Scientist: The target is a bacterial copper-binding protein, with this sequence: MKKVILTVALAASTLIAFQACNNGGDNSSSTEIENTDVVPSGTYTGTANKVDPDEKEVYVKTSDGKMLELYFTDQTKLMQNGQTASFDALKEGQNLEVTVEKKGNRLEPMEVNIIQ

The starting design is a nanobody of 125 residues: QVQLQESGGGLVQAGGSLRLSCAASGRTGRIKPMGWYRQAPGKEREFVATITRLGSTDYADSVKGRFTISRDNAKNTVYLQMNSLKPEDTAVYYCAASRYARLRTLREPENYDYWGQGTQVTVSS

The two are predicted to dock like this:
């Protein structure tokens, strides 16, 4: 639950995905992300914060601190090294460039580029 | 595809209680918040309650203190415990679910992707 209390709390929320207490691959202490953002249509850079291959869903933490919840559709193009890739190539921790369209209170990913 | 099936509706005297259940089936891994709406004859569908996967809840003012929403994530089921029922609670109750983890507001019906067929609740005086 988020209240309009402190802007300083932003640093704590951005570190949750980074400071996971569990010893493991993604090291997240939470399996759910409930603080996501809707941004204008456009292209954003960030990292793959959480990936759900079964649902073809990725949470992208943008360089400007937004958390985008993206479900791939049949129209979504995933690219790696200039070539089309399957969803399996997308892993947590990768740097991404994502192009999204805002549709109401949701974002539709049009293209996702894996950058190293 | 996700299907939602409500149960537990029926006829009850004013002051009584009912518990509604809504079981999700299909691709339930995509279900995030779940909630309840209701529609009385001749009225628009109205928000009743919602619950997130982490258990955060919100209630319409008209039911706060009398209704309790809960969920069992392992069973993909949401419940609505309705106490101190009034004739004004008479409606078809619809279960709803969204595949998005958190929305700017969970009260807007447009933010829910999946809907059940509804279960009738009738409160007699």
């Amino acid at each position: 639950m988020k209240k309009v209390i402190l802007t300083v709390a932003l640093a704590a929320s951005t570190l949750i995905a980074f400071q996971a207490c569990n010893n493991g691959g993604d090291n997240s202490s939470s399996t759910e992300i409930e603080n996501t953002d809707v941004v204008p249509s456009g292209t954003y850079t960030g990292t793959a914060n959480k990936v759900d291959p079964d649902e073809k869903e990725v949470y992208v933490k943008t360089s400007d601190g937004k958390m985008l919840e993206l479900y791939f559709t049949d129209q979504t193009k995933l690219m790696q090294n200039g070539q089309t890739a399957s969803f399996d190539a997308l892993k947590e921790g990768q740097n991404l460039e994502v192009t999204v369209e805002k549709k109401g209170n949701r974002l539709e990913p049009m293209e996702v580029n894996i950058i190293q | 595809q996700v299907q939602l099936q409500e149960s537990g509706g029926g006829l009850v005297q004013a002051g009584g209680s009912l518990r509604l259940s809504c079981a999700a089936s299909g691709r339930t891994g995509r279900i995030k918040p779940m909630g309840w709406y209701r529609q009385a004859p001749g009225k628009e569908r109205e928000f009743v309650a919602t619950i997130t996967r982490l258990g955060s809840t919100d209630y319409a003012d008209s039911v706060k203190g009398r209704f309790t929403i809960s969920r069992d994530n392992a069973k993909n089921t949401v419940y609505l415990q309705m106490n101190s029922l009034k004739p004004e609670d008479t409606a078809v109750y619809y279960c709803a679910a969204s595949r998005y983890a958190r929305l700017r507001t969970l009260r807007e019906p447009e933010n829910y992707d999946y809907w059940g067929q509804g279960t009738q609740v009738t409160v007699s005086s």

How does it sit on the target?

Colleague: All three binding loops take part. In CDR1, Arg27 and Arg30 form salt bridges with target Glu55, and Lys32 with target Glu57 and Glu69. CDR2 lies against the target loop bearing Glu32 and Glu34, while CDR3 reaches target Thr36, Glu69, Tyr71, Asn105 and Arg106. These structures are models, so every effect on binding is a prediction, not a measurement.

Scientist: What does T52G do, in CDR2?

Colleague: It is predicted to boost binding, and this mutant becomes the running best. Binder Thr52 rests against target Glu34 and hydrogen-bonds to it, whereas glycine hardly reaches it. However, binder Ser56 and the backbone of Arg53 both gain hydrogen bonds to Glu34, though Arg53 loses its packing against target Glu32. Removing the side chain may let the loop settle around Glu34.

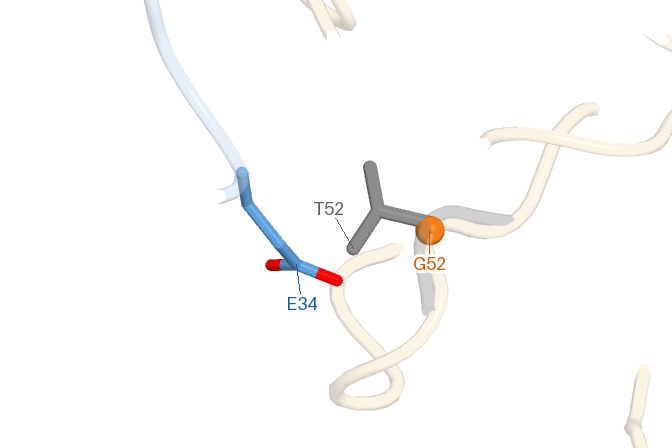
T52G beside target Glu34, with the old binder laid onto the new pose, the old side chain in gray, the new residue in orange and the target in blue. Here and below, any dashes link polar atoms that lie close in one sampled model; only those that persist from model to model count as bonds in the text.

Scientist: With Gly52 in place, what about Y100D in CDR3?

Colleague: Predicted affinity falls, so Tyr100 stays. Its ring lies against target Glu69, Tyr71 and Arg106. Aspartate gains a salt bridge to Arg106, but gives up the other packing and brings negative charge near Glu69. A broad, neutral ring probably suits this patch of mixed charges better.

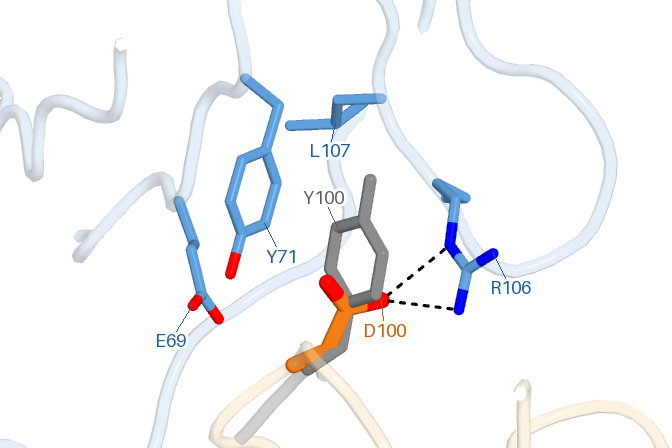
Y100D with target Glu69, Tyr71, Arg106 and Leu107.

Scientist: And D113E, toward the end of CDR3?

Colleague: That mutant comes out behind in the prediction and is dropped. Binder Asp113 forms a salt bridge with target Arg106, which glutamate only grazes. The backbone of binder Asn111 also loses its hydrogen bond to Arg106. Since the charge is unchanged, the extra methylene probably spoils the geometry.

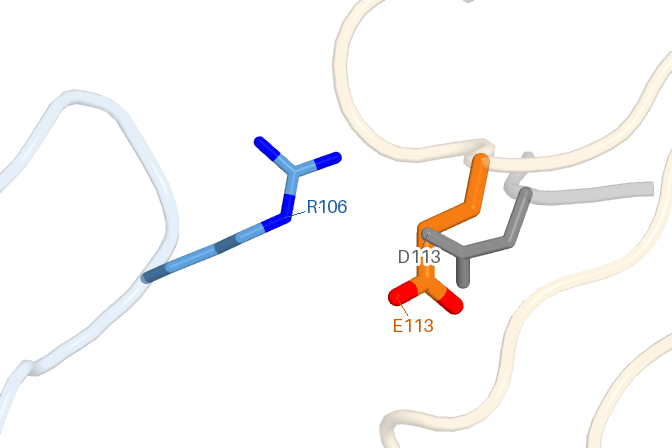
D113E beside target Arg106.

Scientist: How does S56T fare, in CDR2?

Colleague: Predicted affinity is about the same, and Ser56 remains. Both side chains offer a hydroxyl, and both hydrogen-bond to target Glu34. Binder Arg53 regains its packing against target Glu32, with no evident benefit. The added methyl seems simply to be tolerated.

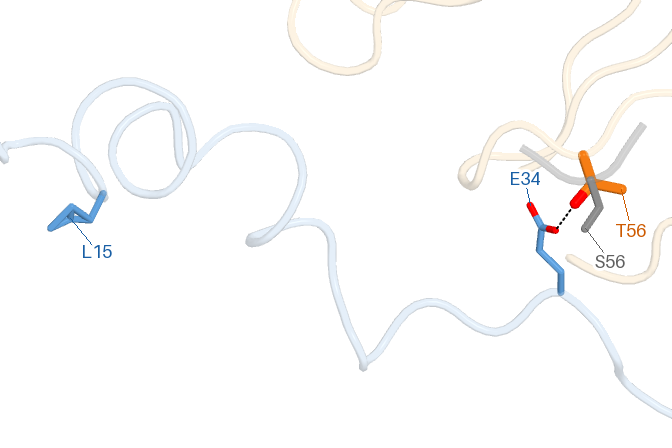
S56T with target Leu15 and Glu34.

Scientist: Back in CDR3, what happens with D113Y?

Colleague: The predicted effect is strongly negative, so Asp113 is retained. Tyrosine lies against target Arg106 but has no charge to sustain the salt bridge, and the backbone bond from binder Asn111 to Arg106 goes too. Packing appears to be a poor substitute for charge pairing here.

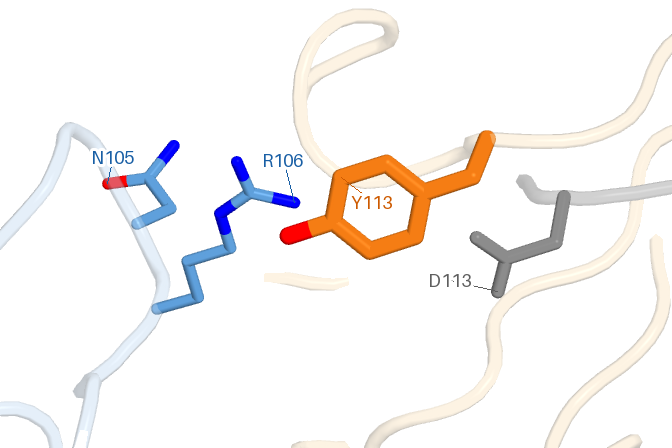
D113Y with target Asn105 and Arg106.

Scientist: What about R99Y, in the same loop?

Colleague: It is expected to reduce affinity and is not kept. Either residue packs against target Tyr71 and bonds to it through the backbone, so the local contacts don't explain the result. Farther away, binder Arg53 and Leu54 lose their backbone hydrogen bonds to target Glu34, and binder Arg27 loses its bond to target Asp54. The cost may lie in those other loops.

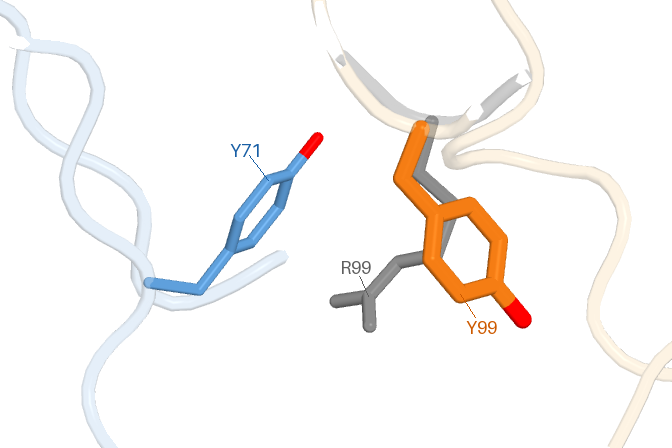
R99Y beside target Tyr71.

Scientist: How does G52H, in CDR2, compare with the running best?

Colleague: It comes out behind in the prediction, leaving Gly52 in place. Histidine makes fuller contact with target Glu34, but the backbones of binder Arg53 and Leu54 lose their hydrogen bonds to that residue. Together with the threonine result, this suggests that a side chain here hinders the loop's approach.

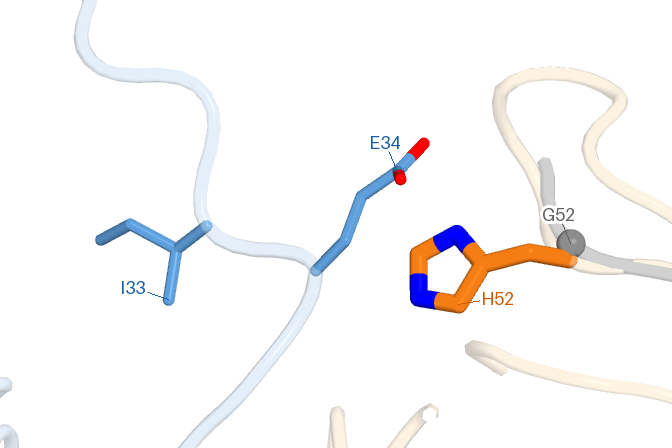
G52H with target Ile33 and Glu34, the old binder laid onto the new pose.

Scientist: What does R104S do, in CDR3?

Colleague: Predicted affinity rises, and Ser104 joins Gly52 in the running best. Binder Arg104 leans on target Asn35, while serine has no lasting contact of its own. Elsewhere, new backbone hydrogen bonds link binder Ser56 to target Glu34 and binder Ala101 to target Thr36, although some packing on those target residues is lost. The smaller residue may let the binder's main chain align better with this target loop.

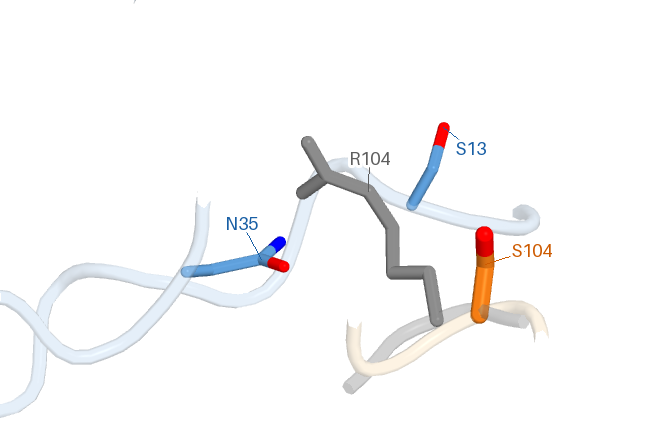
R104S with target Ser13 and Asn35.

Scientist: And the neighboring mutation, T105G?

Colleague: The predicted effect is positive, so the running best now carries Gly105 as well. Binder Thr105 packs against target Asn105, which glycine only brushes. Binder Arg102 now packs and hydrogen-bonds there, and gains a backbone bond to target Thr36. In exchange, binder Ala101 loses its bonds to Thr36, and binder Asn111 its bond to Asn105. Glycine plausibly gives Arg102 the room or flexibility to engage.

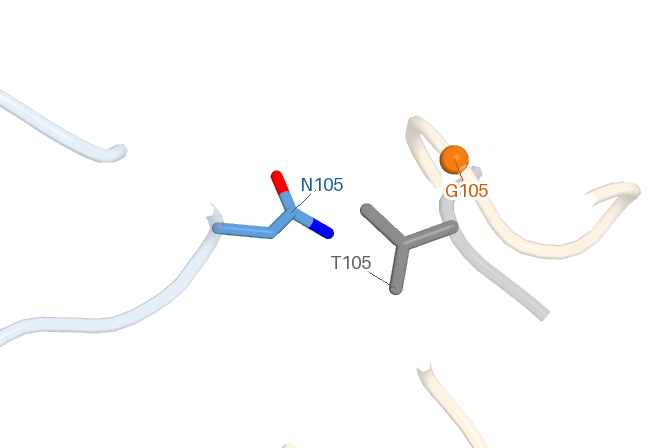
The binder's T105G beside target Asn105.

Scientist: Turning to CDR1, what about R27K?

Colleague: The prediction is essentially unchanged, and Arg27 stays. Lysine preserves the salt bridge with target Glu55, but lacks arginine's packing there and its hydrogen bond to the backbone of target Asp54. Those extra contacts apparently add little.

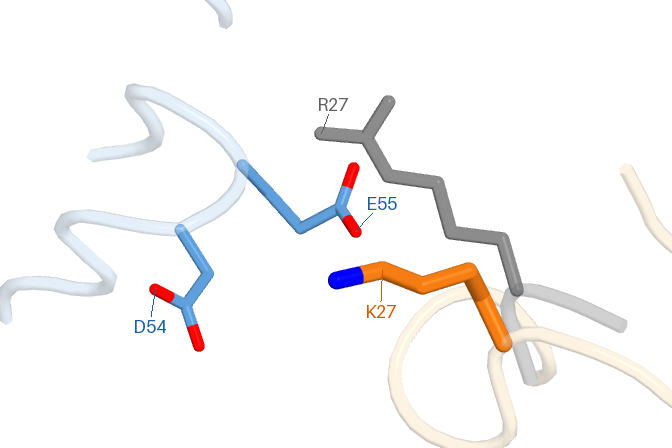
R27K with target Asp54 and Glu55.

Scientist: And R30S, also in CDR1?

Colleague: Its predicted effect is neutral, so the running best keeps Arg30. Arginine packs against target Glu55 and forms a salt bridge with it, while serine merely skims target Glu55 and Tyr71. This bridge seems dispensable, perhaps because binder Arg27 already pairs with the same glutamate.

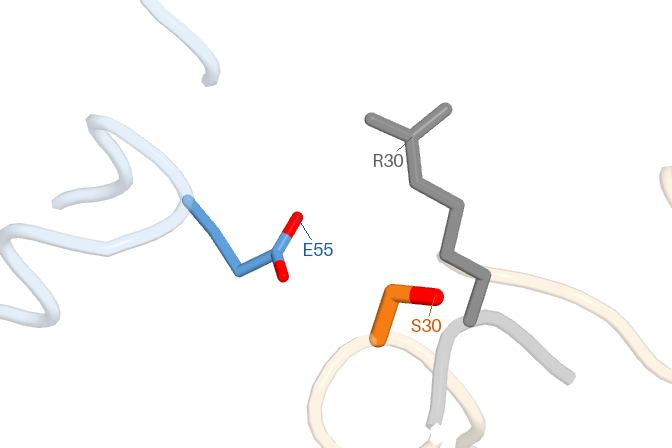
R30S beside target Glu55.

Scientist: What comes of D113M, in CDR3?

Colleague: Predicted affinity falls sharply, and the mutant is set aside. Methionine scarcely meets target Arg106, so the salt bridge disappears, along with the backbone bond from binder Asn111. Glutamate, tyrosine and methionine all lose both interactions, which suggests that aspartate's charge and short reach together organize this corner.

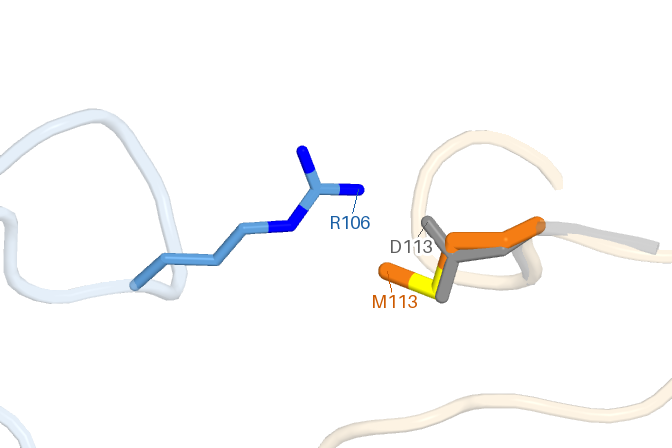
D113M beside target Arg106.

Scientist: How about S98D, near the start of CDR3?

Colleague: It is predicted to diminish binding, so Ser98 stays. Serine has only glancing contact with target Arg106, and aspartate makes a salt bridge to it. Yet binder Arg102 loses its hydrogen bonds to target Thr36 and its packing against target Val38. Those losses may outweigh both the bridge and the new contacts of binder Gly55 and Ala101.

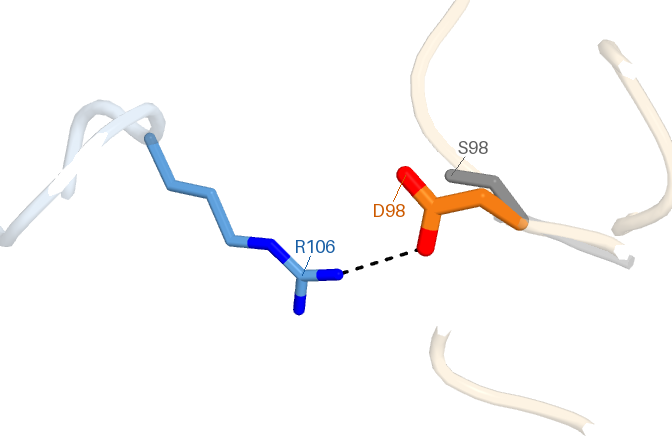
S98D beside target Arg106.

Scientist: What does N111Y do, farther along that loop?

Colleague: This mutant comes out far behind in the prediction, and Asn111 is kept. Like asparagine, tyrosine packs against target Asn105 and makes a backbone hydrogen bond to target Arg106. The ring may be hard to accommodate, but the contacts don't account for so large a drop.

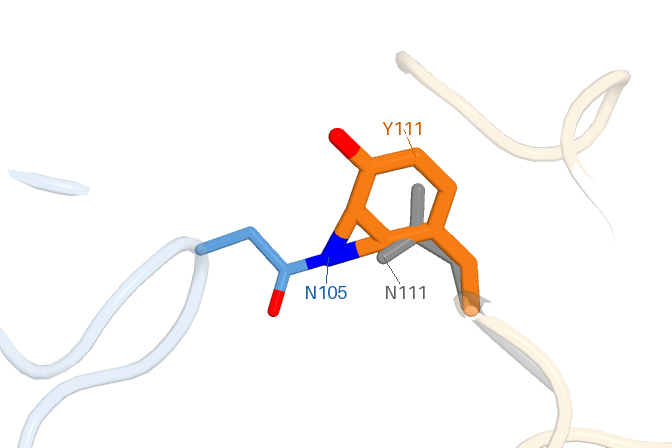
N111Y beside target Asn105, the old binder laid onto the new pose.

Scientist: And L54R, in CDR2?

Colleague: Predicted binding holds about level, so Leu54 remains. Both residues lie against target Glu32 and Glu34 and bond to Glu34 through the backbone. Binder Arg53 adds a hydrogen bond to the backbone of target Ile33. Despite its acidic neighbors, the new arginine forms no salt bridge, so it probably serves much as leucine does.

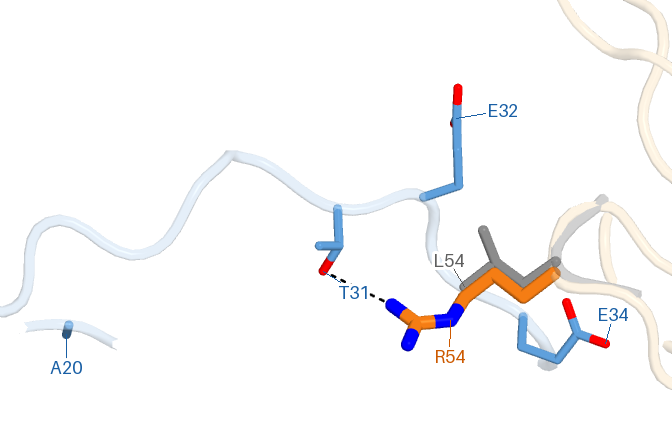
L54R with target Ala20, Thr31, Glu32 and Glu34.

Scientist: What about the same substitution in CDR3, L103R?

Colleague: It is expected to reduce affinity greatly and is not carried forward. Binder Leu103 packs against target Glu34 and Asn35, with a backbone bond to Asn35. Arginine keeps the Asn35 contacts but loses Glu34. Hydrogen bonds also go between binder Ser56, Arg102 and Ser104 and target Glu34, Thr36 and Asn105, respectively. Leucine's compact, nonpolar shape may support that surrounding network.

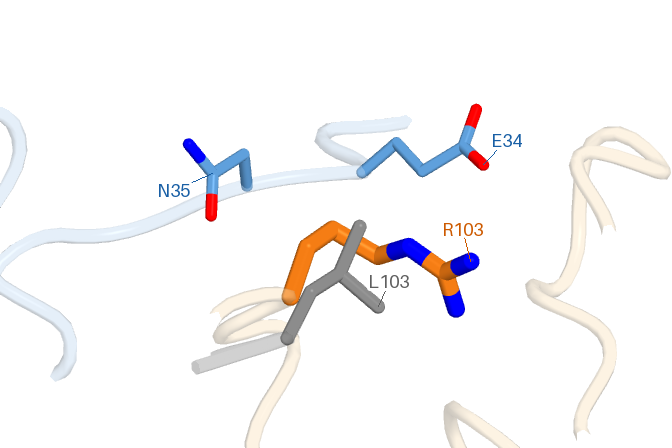
L103R with target Glu34 and Asn35.

Scientist: How does Y100E fare, in CDR3?

Colleague: The predicted effect is negative, and Tyr100 stays. Glutamate packs against target Glu69 and Arg106 and forms a salt bridge with the latter. Like aspartate, though, it loses the ring's contact with target Tyr71 and places an acid near Glu69. Those shared features are the likely cost for both mutants.

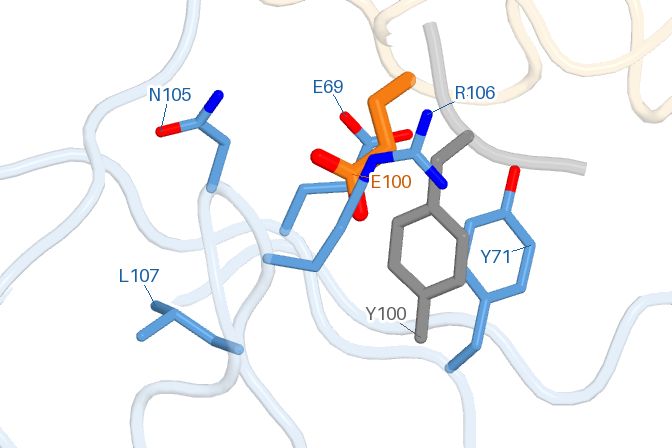
Y100E with target Glu69, Tyr71, Asn105, Arg106 and Leu107.

Scientist: Which design ranks highest overall?

Colleague: The mutant combining T52G, R104S and T105G comes out far ahead of the start in the prediction, and its interface is modeled with confidence. Its sequence is: QVQLQESGGGLVQAGGSLRLSCAASGRTGRIKPMGWYRQAPGKEREFVATIGRLGSTDYADSVKGRFTISRDNAKNTVYLQMNSLKPEDTAVYYCAASRYARLSGLREPENYDYWGQGTQVTVSS

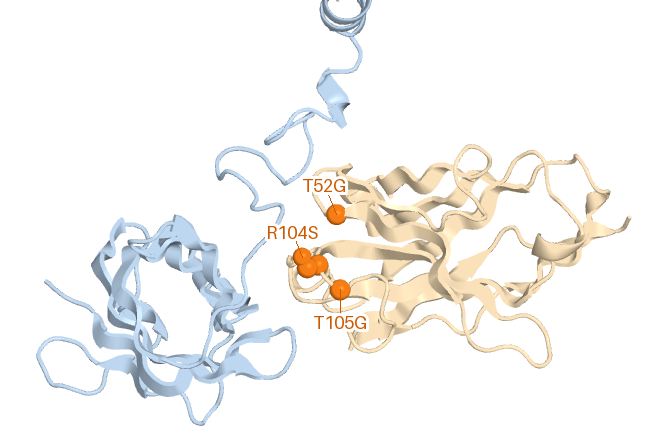
The whole final complex, with the target in pale blue, the binder in pale orange and the changes T52G, R104S and T105G as orange spheres.

Scientist: So what does this target want from a binder?

Colleague: In CDR3, the predictions favor a short acid, Asp113, facing target Arg106, and a neutral aromatic ring, Tyr100, across target Glu69, Tyr71 and Arg106. They strongly prefer leucine to arginine at binder position 103 and asparagine to tyrosine at 111, and they also prefer arginine to tyrosine at 99.

They favor small residues at binder positions 52, 104 and 105, apparently so that neighbors can hydrogen-bond to target Glu34, Thr36 and Asn105. CDR1 meets the target's acids with positive charge, but there is some latitude at binder positions 27 and 30, as at 54 and 56 in CDR2.

The predictions argue against bulk at binder position 52, acids at 98 or 100, and replacing Asp113. On this surface, they tend to reward preserving the packing and backbone hydrogen bonds over adding another salt bridge.